# Shaping a nanobody to a helix-turn-helix regulator

A helical surface that mixes charged and nonpolar side chains poses a chemical problem: a binder must cover the nonpolar parts without stranding charges away from water or a partner. Here the target is a helix-turn-helix transcriptional regulator from Pseudomonadota, and the binder is a nanobody.

Target sequence: MMTKSKQYIAGQIGRCIAKRRLAANLTQDQVAESLGIGYEAVSRMERGVTIPTIIRLAELADIFGCGIQELIIESSTRADDQSEQIRSMLAQLSKDDRKIILDTVETLYLRLKSP

Starting nanobody: QVQLVESGGGLVQAGGSLRLSCAASGNIDDLIRVGWYRQTPGSQRELVATIIRDRSDNAGNTNYVDSVKGRFTISGDNAKNTVYLQMSSLKPEDTAVYYCNLINPLSTSSGEGNYWGQGTQVTVSS

In silico complex, binder last:
């Protein structure tokens, strides 16, 4: 019997697989053919009935044209996504330019937060 | 089971606009793919636009064929289980029967659900 933690992880991975397959415009049969397995094995992975191996996940990532991490972890919340976007922009700037951005963001935040 | 009802088709002059609706009812998964397709007599049904809807609060992933980019917009309303196709700058070559397609990827142990509406006619006069 699969533990509750394993059931949650299997479900999460399965949902990510289905989402990336749909984004790649592929059917379960097409994925199964590429992997040399039955379509029911693909269906079981997507429904969280089986946990794919790391090697299987890498193969799926190649087929979908995505990173393996996209099959394991769903996107963060909207705020987390926005924070990562900001982090990426800041990483491309000098220390002086980062300070300008931070000061500007703080000024806007205090203005908007104030009753 | 999932049932799809398209509406909003009709006759419109070139350059005009129409909004198609696809109302879905039944057992709809948290993750679905909805597509609009169109077909003229004697031709195969062709894809127009898709949206991937995730009820866990994603904005949706949309895709369009080149011939409609900039003119058509696909969007959704989770509260109404409805997907829209806003068609603008319509041309006579957009004349077709428009069909809604919904894929429930996680709906059954026997595989994903694949559902079609009956279609709605769009006629663009010159």
């Amino acid at each position: 019997m699969m533990t509750k933690s394993k059931q949650y992880i299997a479900g999460q991975i399965g949902r990510c697989i289905a989402k990336r397959r749909l984004a790649a415009n592929l059917t379960q049969d097409q994925v199964a053919e590429s992997l040399g397995i039955g379509y029911e094995a693909v269906s079981r992975m997507e429904r969280g009935v089986t946990i794919p191996t790391i090697i299987r996940l890498a193969e799926l990532a190649d087929i979908f044209g995505c990173g393996i991490q996209e099959l394991i972890i769903e996107s963060s919340t909207r705020a987390d996504d926005q924070s990562e976007q900001i982090r990426s922009m800041l990483a491309q700037l000098s220390k002086d330019d980062r300070k300008i951005i931070l000061d500007t963001v703080e000024t806007l935040y205090l203005r908007l937060k104030s009753p | 089971q999932v049932q799809l009802v398209e509406s909003g088709g009709g006759l419109v002059q070139a350059g005009g606009s129409l909004r198609l609706s696809c109302a879905a009812s039944g057992n709809i998964d948290d993750l679905i793919r909805v597509g609009w397709y169109r077909q003229t007599p004697g031709s195969q049904r062709e894809l127009v636009a898709t949206i991937i809807r995730d009820r866990s609060d994603n904005a949706g992933n949309t895709n369009y064929v080149d011939s409609v980019k900039g003119r058509f917009t696909i969007s959704g309303d989770n509260a109404k289980n409805t997907v829209y196709l806003q068609m603008s700058s319509l041309k006579p070559e957009d004349t077709a029967v428009y069909y809604c397609n919904l894929i429930n990827p996680l709906s059954t142990s026997s595989g994903e659900g694949n559902y079609w509406g009956q279609g709605t006619q769009v006629t663009v006069s010159s």

All structures and outcomes below come from computational prediction of the interface, not from measurement. Residues are numbered sequentially along each chain, without an antibody numbering scheme. Each round mutates the working design, the best binder so far, and is compared with it.

## Round 1: D30G

D30G removes a CDR1 carboxylate. The starting nanobody has no reliable docked position, so Asp30 has no assignable contacts. Relative to the working design, the mutation weakens the predicted association. The variant is equally hard to place, leaving the loss unexplained, and Asp30 stays.

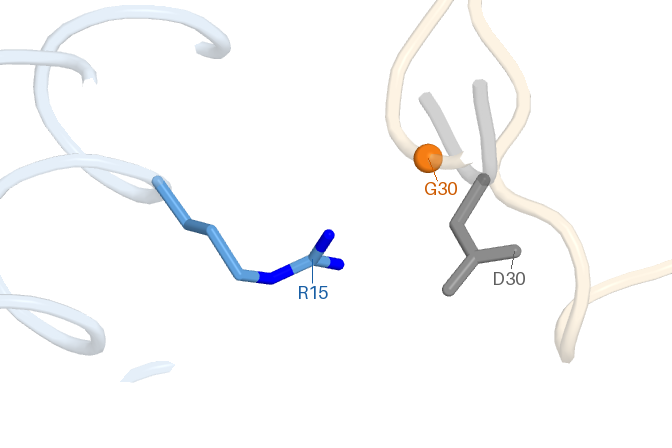
D30G near target Arg15, with the old side chain in gray, the new one in orange and target residues in blue. These views use one predicted model apiece and draw its polar contacts as dashes; a bond that most other predictions lack is treated as absent in the text.

## Round 2: I32L/D54Y/T108L/E112N

These mutations reshape Ile32 in CDR1, make Asp54 in CDR2 aromatic, and replace polar Thr108 and acidic Glu112 in CDR3. None has known contacts. The variant loses predicted affinity. It still lacks a dependable binding mode to explain why, and is set aside.

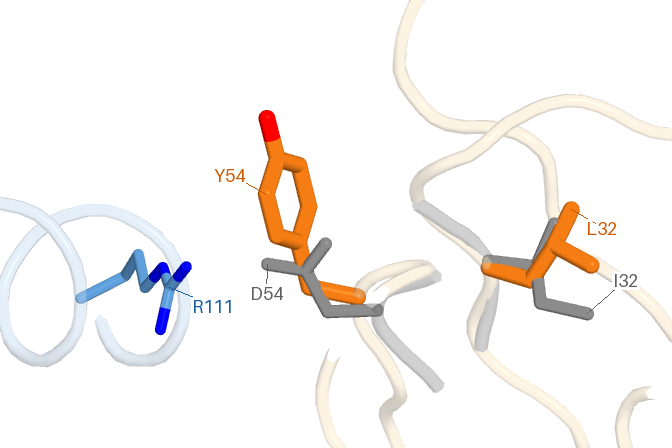
D54Y and I32L with target Arg111, the old binder superimposed on the new pose.

## Round 3: R53M/N58E/I103M/P105R

Still without contacts for reference, CDR2 loses a positive charge and gains a negative one, while CDR3 acquires methionine and arginine. The combination is a predicted improvement and becomes the working design.

A defined complex emerges. Glu58 forms a salt bridge with target Arg78, and Met103 packs against target Leu22. Arg105 lies against the target's Ala18, hydrogen-bonds to its Glu46 backbone and makes a backbone hydrogen bond to its Arg21, despite the like charge of target Arg15 nearby. Met53 makes no lasting contact. Charge pairing and packing probably both help, but individual contributions cannot be separated.

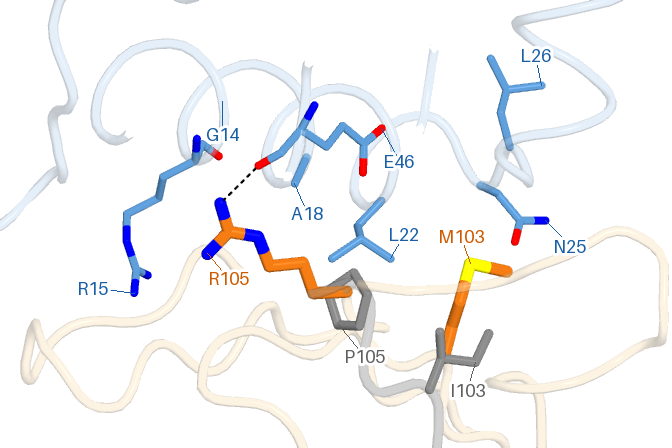
P105R and I103M beside target Arg15, Ala18, Leu22 and Glu46.

## Round 4: L31V/S56Q/A59Y/M103L

Binder Leu31 rests on target Ala18, Lys19 and Leu22, and Met103 also covers Leu22. Ser56 and Ala59 only graze target Arg15 and Arg78, respectively. With these four mutations, the modelled target is engaged far worse than by the working design.

No reliable complex remains. Valine and leucine may lack the reach of the residues they replace, although the larger CDR2 side chains could also interfere. The variant is dropped.

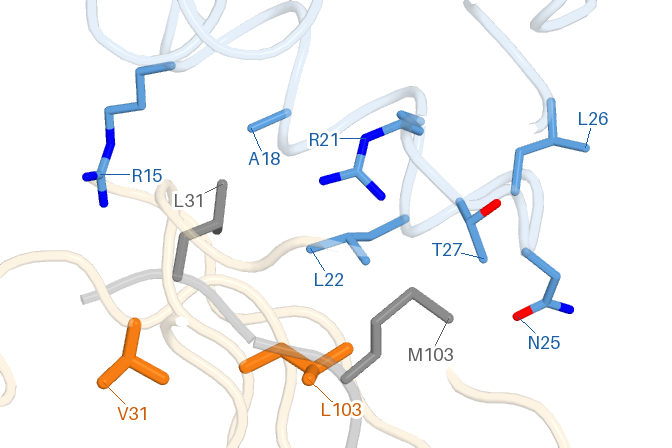
L31V and M103L around target Ala18, Arg21 and Leu22.

## Round 5: R33L

In CDR1, Arg33 packs against target Leu22 and Asn25, hydrogen-bonding to Asn25 and the Leu22 backbone. R33L leaves the predicted association essentially unaltered.

Leucine keeps the packing without those bonds. Elsewhere, framework Tyr37 gains a hydrogen bond to target Asn25, and binder Ser56 gains one to target Arg15, which may compensate. The working design retains Arg33.

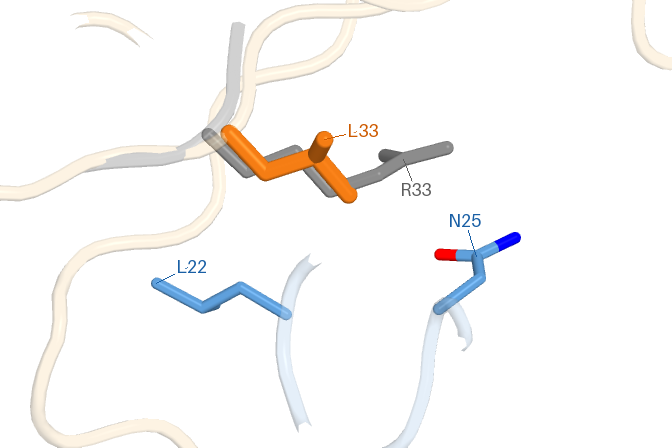
R33L next to target Leu22 and Asn25.

## Round 6: D57Q/M103L/R105D/S109R

Binder Asp57 brushes target Lys19 and Ser76, Met103 covers target Leu22, Arg105 reaches from target Ala18 to Glu46, and Ser109 hydrogen-bonds to target Asp29. The variant loses much of its predicted affinity and is discarded.

Its position becomes uncertain. Aspartate at 105 might seem suited to nearby target Arg15, but it cannot reproduce arginine's reach or donate the same hydrogen bonds. That is one possible cause; M103L, shared with round 4, is another.

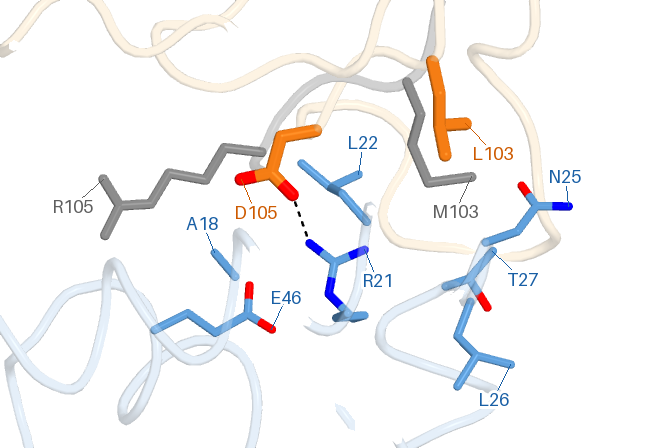
R105D and M103L among target Ala18, Arg21, Leu22 and Glu46.

## Round 7: D57E

D57E lengthens the CDR2 acid that skims target Lys19 and Ser76. In the prediction, it is a wash.

Glu57 reaches Lys19 to form a salt bridge but also approaches target Glu74. Attraction and repulsion plausibly cancel, so a new ion pair need not bring a net benefit. Asp57 stays.

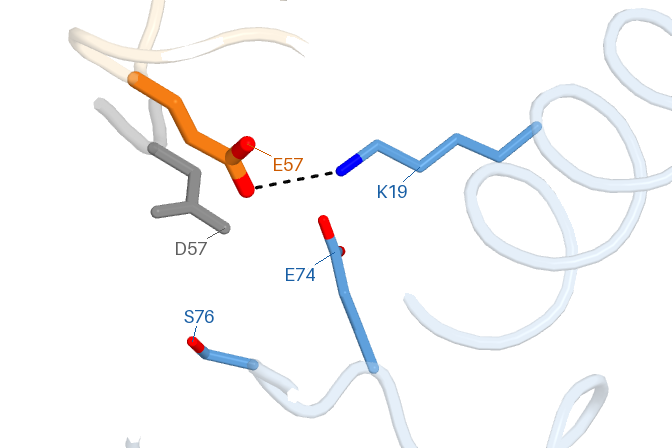
D57E near target Lys19, Glu74 and Ser76.

## Round 8: D30L/R33L/S56R/R105K

Binder Asp30 forms a salt bridge with target Arg15, which Ser56 lightly touches. Arg33 sits on target Leu22 and Asn25, and Arg105 bonds to target Arg21 and Glu46. With these mutations in place, predicted engagement is far worse, and the working design stands.

The variant cannot be placed reliably. R33L was tolerated alone, so suspicion falls on the others. Removing an acid and adding a base near target Arg15 is probably unfavorable, and lysine lacks arginine's broad hydrogen-bonding group.

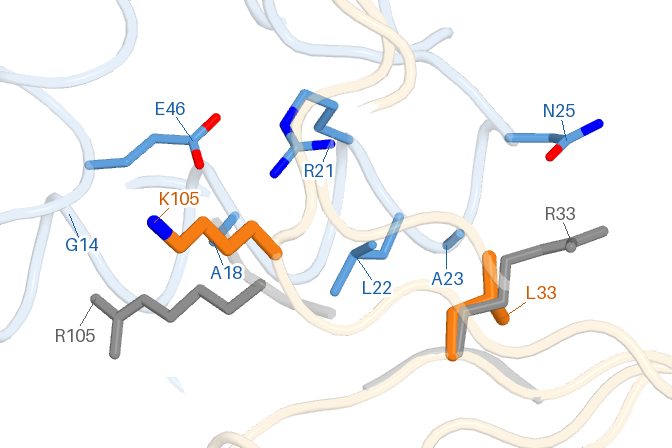
R105K and R33L with target Ala18, Leu22, Asn25 and Glu46, the variant superimposed on the earlier design's pose.

## Round 9: A59F/R105F/L106F/S107D

Three phenylalanines and an acid enter the binder. Beforehand, Ala59 and Leu106 graze target Arg78 and Gln28, respectively, Arg105 bonds to the target's Glu46 backbone, and Ser107 hydrogen-bonds to target Arg21. The set greatly weakens the predicted association and is rejected.

No clear binding mode survives. The rings may crowd the surface, and Phe105 has no side-chain hydrogen-bond donor, but no single cause is isolated.

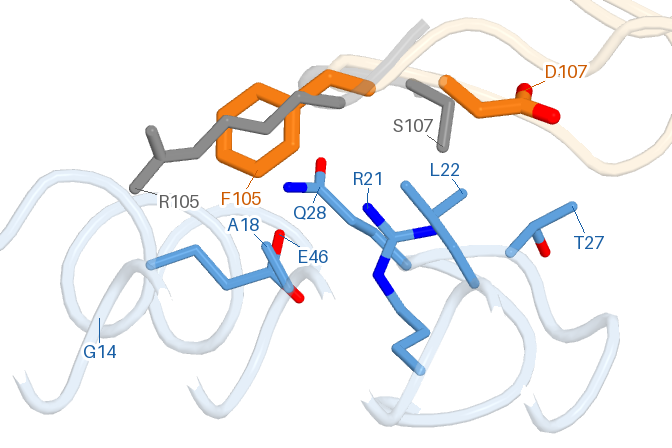
R105F and S107D near target Arg21, Gln28 and Glu46.

## Round 10: S109G

Ser109 in CDR3 hydrogen-bonds to target Asp29 through both side chain and backbone. The S109G variant keeps about the same predicted affinity.

Gly109 hardly contacts Asp29, suggesting that these bonds contribute little overall, perhaps because water offers comparable partners. The working design is unchanged.

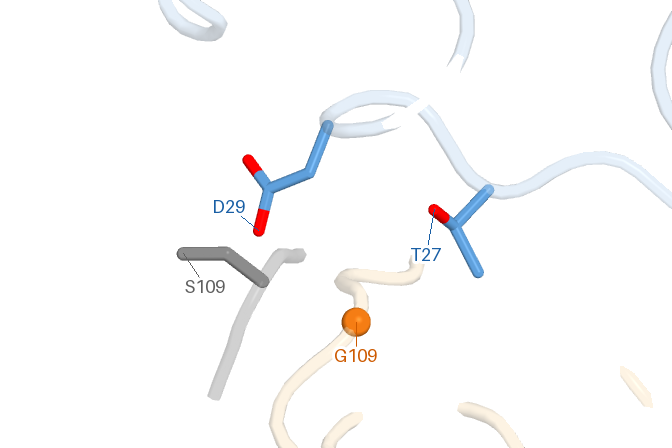
S109G beside target Thr27 and Asp29, the old binder superimposed on the new pose.

## Round 11: T108P

Thr108 in CDR3 packs against target Tyr39. T108P is predicted to be a large improvement and enters the working design.

Pro108 keeps that packing and gains a backbone-to-backbone hydrogen bond with target Asp29, necessarily through the proline carbonyl. Binder Ser109 loses its backbone bond to the same residue. Proline restricts backbone rotation, so it may hold the loop in a shape suited to binding.

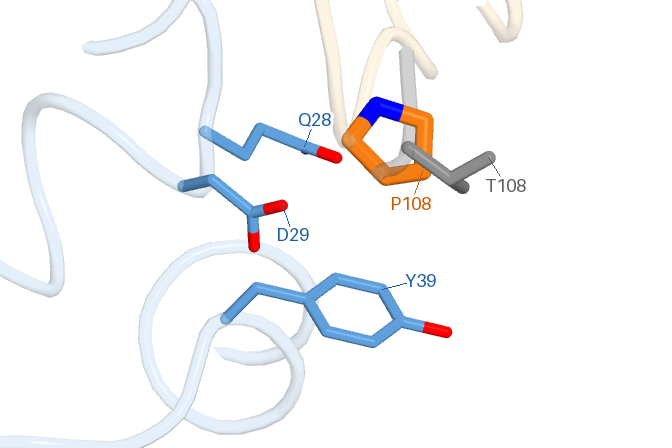
T108P with target Gln28, Asp29 and Tyr39.

## Round 12: I32S/R33L/I52V/A59E

In CDR1, Ile32 skims target Leu22, while Arg33 packs on Leu22 and Asn25 and bonds to the Leu22 backbone. In CDR2, Ile52 covers target Lys19, Leu22 and Ala23, and Ala59 now rests against target Arg78. With these mutations, the modelled target is engaged better, and all four are carried forward.

Glu59 forms a salt bridge with Arg78. Ser32 remains peripheral, Leu33 preserves the packing, and Val52 keeps Lys19 and Ala23 but gives up Leu22. Binder Leu31 shifts from Leu22 toward target Arg15, which Arg105 now also packs against, and binder Tyr37 bonds to Asn25. The salt bridge is a plausible source of the gain, though it is not tested alone.

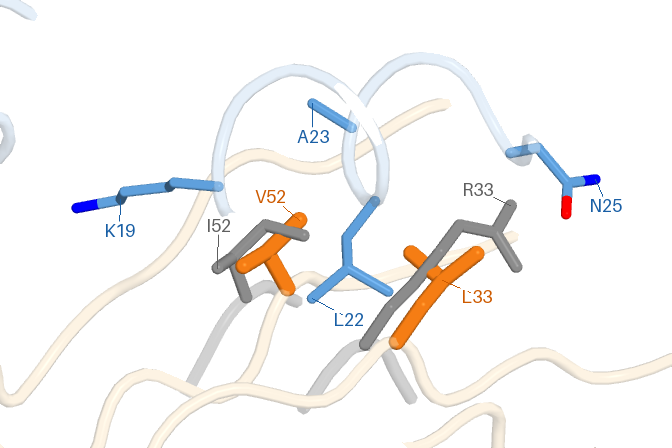
I52V and R33L against target Lys19, Leu22, Ala23 and Asn25.

## Round 13: L33R/S56D/E58D/P108T

Binder Leu33 covers target Leu22 and Asn25, and Ser56 hydrogen-bonds to target Arg15. Glu58 now has no persistent contact, and Pro108 only brushes target Tyr39. These mutations sharply weaken the predicted association and are not kept.

The new contacts look attractive: Arg33 bonds to Asn25, Asp56 pairs with Arg15, Thr108 packs on Tyr39, and binder Ser109 regains its backbone bond to target Asp29. Asp58 stays unengaged. These contacts do not explain the loss. Given round 11, removing the proline is a reasonable suspect.

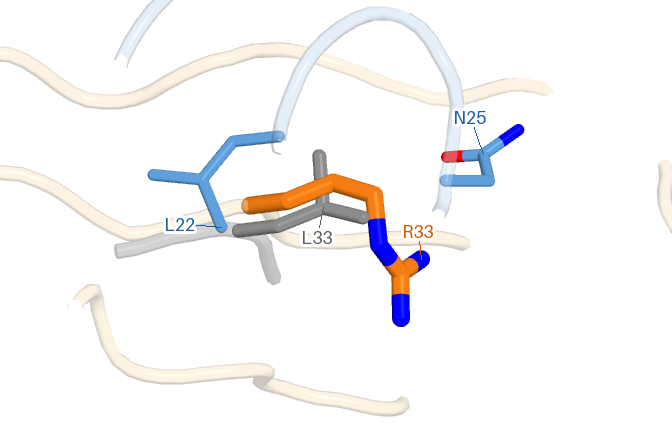
L33R beside target Leu22 and Asn25.

## Round 14: L31Y/S56W/D57E/L106T

Binder Leu31 lies across target Arg15, Ala18 and Lys19, and Ser56 bonds to Arg15. Asp57 grazes target Lys19 and Thr77, and Leu106 grazes target Gln28 and Ser43. The variant suffers a large loss of predicted affinity and is dropped.

No dependable complex is found. D57E was neutral earlier, so crowding by the two aromatic rings near Arg15 is a likelier explanation, though L106T may contribute.

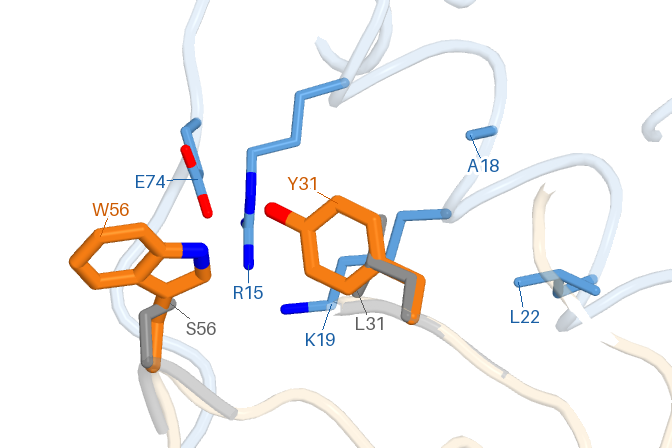
L31Y and S56W with target Arg15, Ala18 and Lys19, the variant superimposed on the earlier design's pose.

## Round 15: D30Q/E59W/L106Y/S109I

Binder Asp30 and Glu59 form salt bridges with target Arg15 and Arg78, respectively. Leu106 skims target Gln28 and Ser43, while Ser109 has no stable partner. The combination is a major predicted setback and is discarded.

The binding mode is again uncertain. Losing both acids probably removes useful attraction to the target's arginines, and the added bulk may compound this.

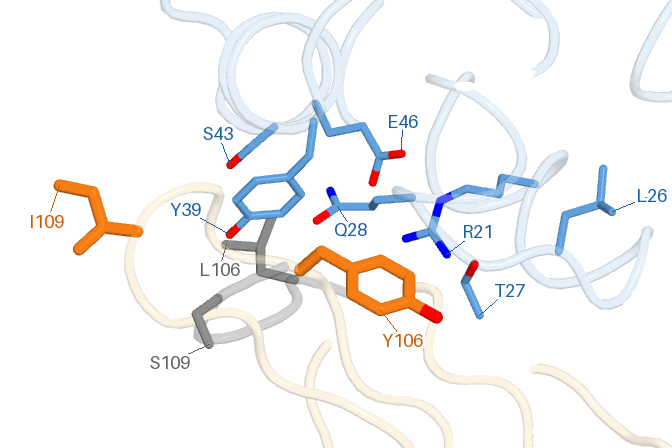
L106Y and S109I near target Gln28, Tyr39 and Ser43, the variant superimposed on the earlier design's pose.

## Round 16: S107L

Ser107 in CDR3 now makes a backbone hydrogen bond to target Gln28. With S107L in place, predicted engagement is far worse, so serine stays.

Leu107 scarcely touches Gln28, and the bond between binder Tyr37 and target Asn25 also disappears. Leucine has the same backbone groups as serine, which suggests that its bulk displaces the loop.

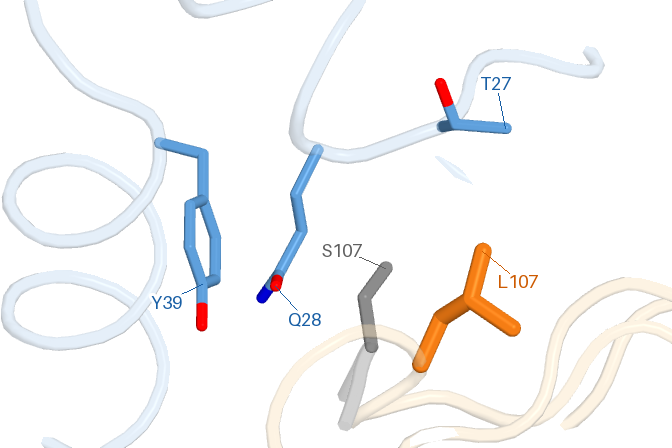
S107L near target Thr27, Gln28 and Tyr39.

## Round 17: S56N/R105H/S107T/S110N

Binder Ser56 bonds to target Arg15, and Ser107 to target Gln28. Arg105 packs on target Arg15 and Ala18 and bonds to Arg21 and Glu46, while Ser110 has no regular contact. The mutations greatly weaken the predicted association and are not adopted.

His105 keeps Ala18 and Arg21 but loses Arg15 and Glu46. Asn56 and Thr107 make only glancing contacts, and Asn110 remains unengaged. Binder Leu31 slides from Arg15 to target Leu22, and Asn61 meets target Ala23, but Met103 leaves Leu22 and Tyr37 loses target Asn25. Several small misfits probably add up.

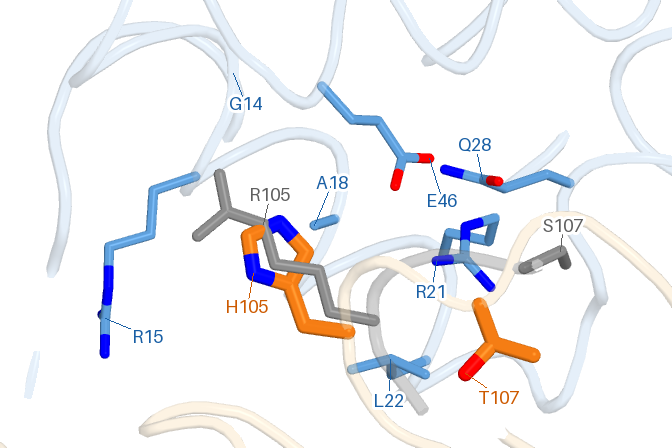
R105H and S107T with target Arg15, Ala18, Gln28 and Glu46.

## The final design

The best design comes from round 12 and carries I32S/R33L/I52V/R53M/N58E/A59E/I103M/P105R/T108P. Its predicted binding is far better than that of the starting nanobody, although the modelled interface is only moderately confident.

Final sequence: QVQLVESGGGLVQAGGSLRLSCAASGNIDDLSLVGWYRQTPGSQRELVATIVMDRSDEEGNTNYVDSVKGRFTISGDNAKNTVYLQMSSLKPEDTAVYYCNLMNRLSPSSGEGNYWGQGTQVTVSS

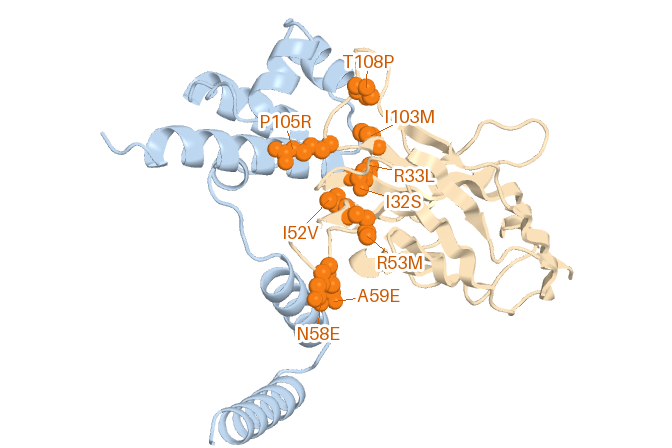
The final complex, with the target in pale blue, the binder in pale orange and side chains that differ from the start as orange spheres.

## What the target wants

The predictions favor aliphatic packing bordered by well-placed acids. Binder Leu31, Leu33, Val52 and Met103 cover the target from Arg15 to Thr27, including Ala18, Leu22 and Ala23. Binder Asp30 pairs with target Arg15, Asp54 with Arg15 and Lys19, and Glu59 with Arg78. Binder Ser56 and Tyr37 add hydrogen bonds to target Arg15 and Asn25.

In CDR3, the models favor a long hydrogen-bond donor at 105, a small serine at 107 and proline at 108. Single mutations support the last two directly, whereas the case for Arg105 rests on combined changes.

The predictions argue against bulk at 107 and, less directly, against aromatic rings crowding target Arg15 or removal of the binder's paired acids. Extending another acid toward target Glu74 brings no predicted benefit, and extra contacts do not appear to make up for an ill-fitting loop.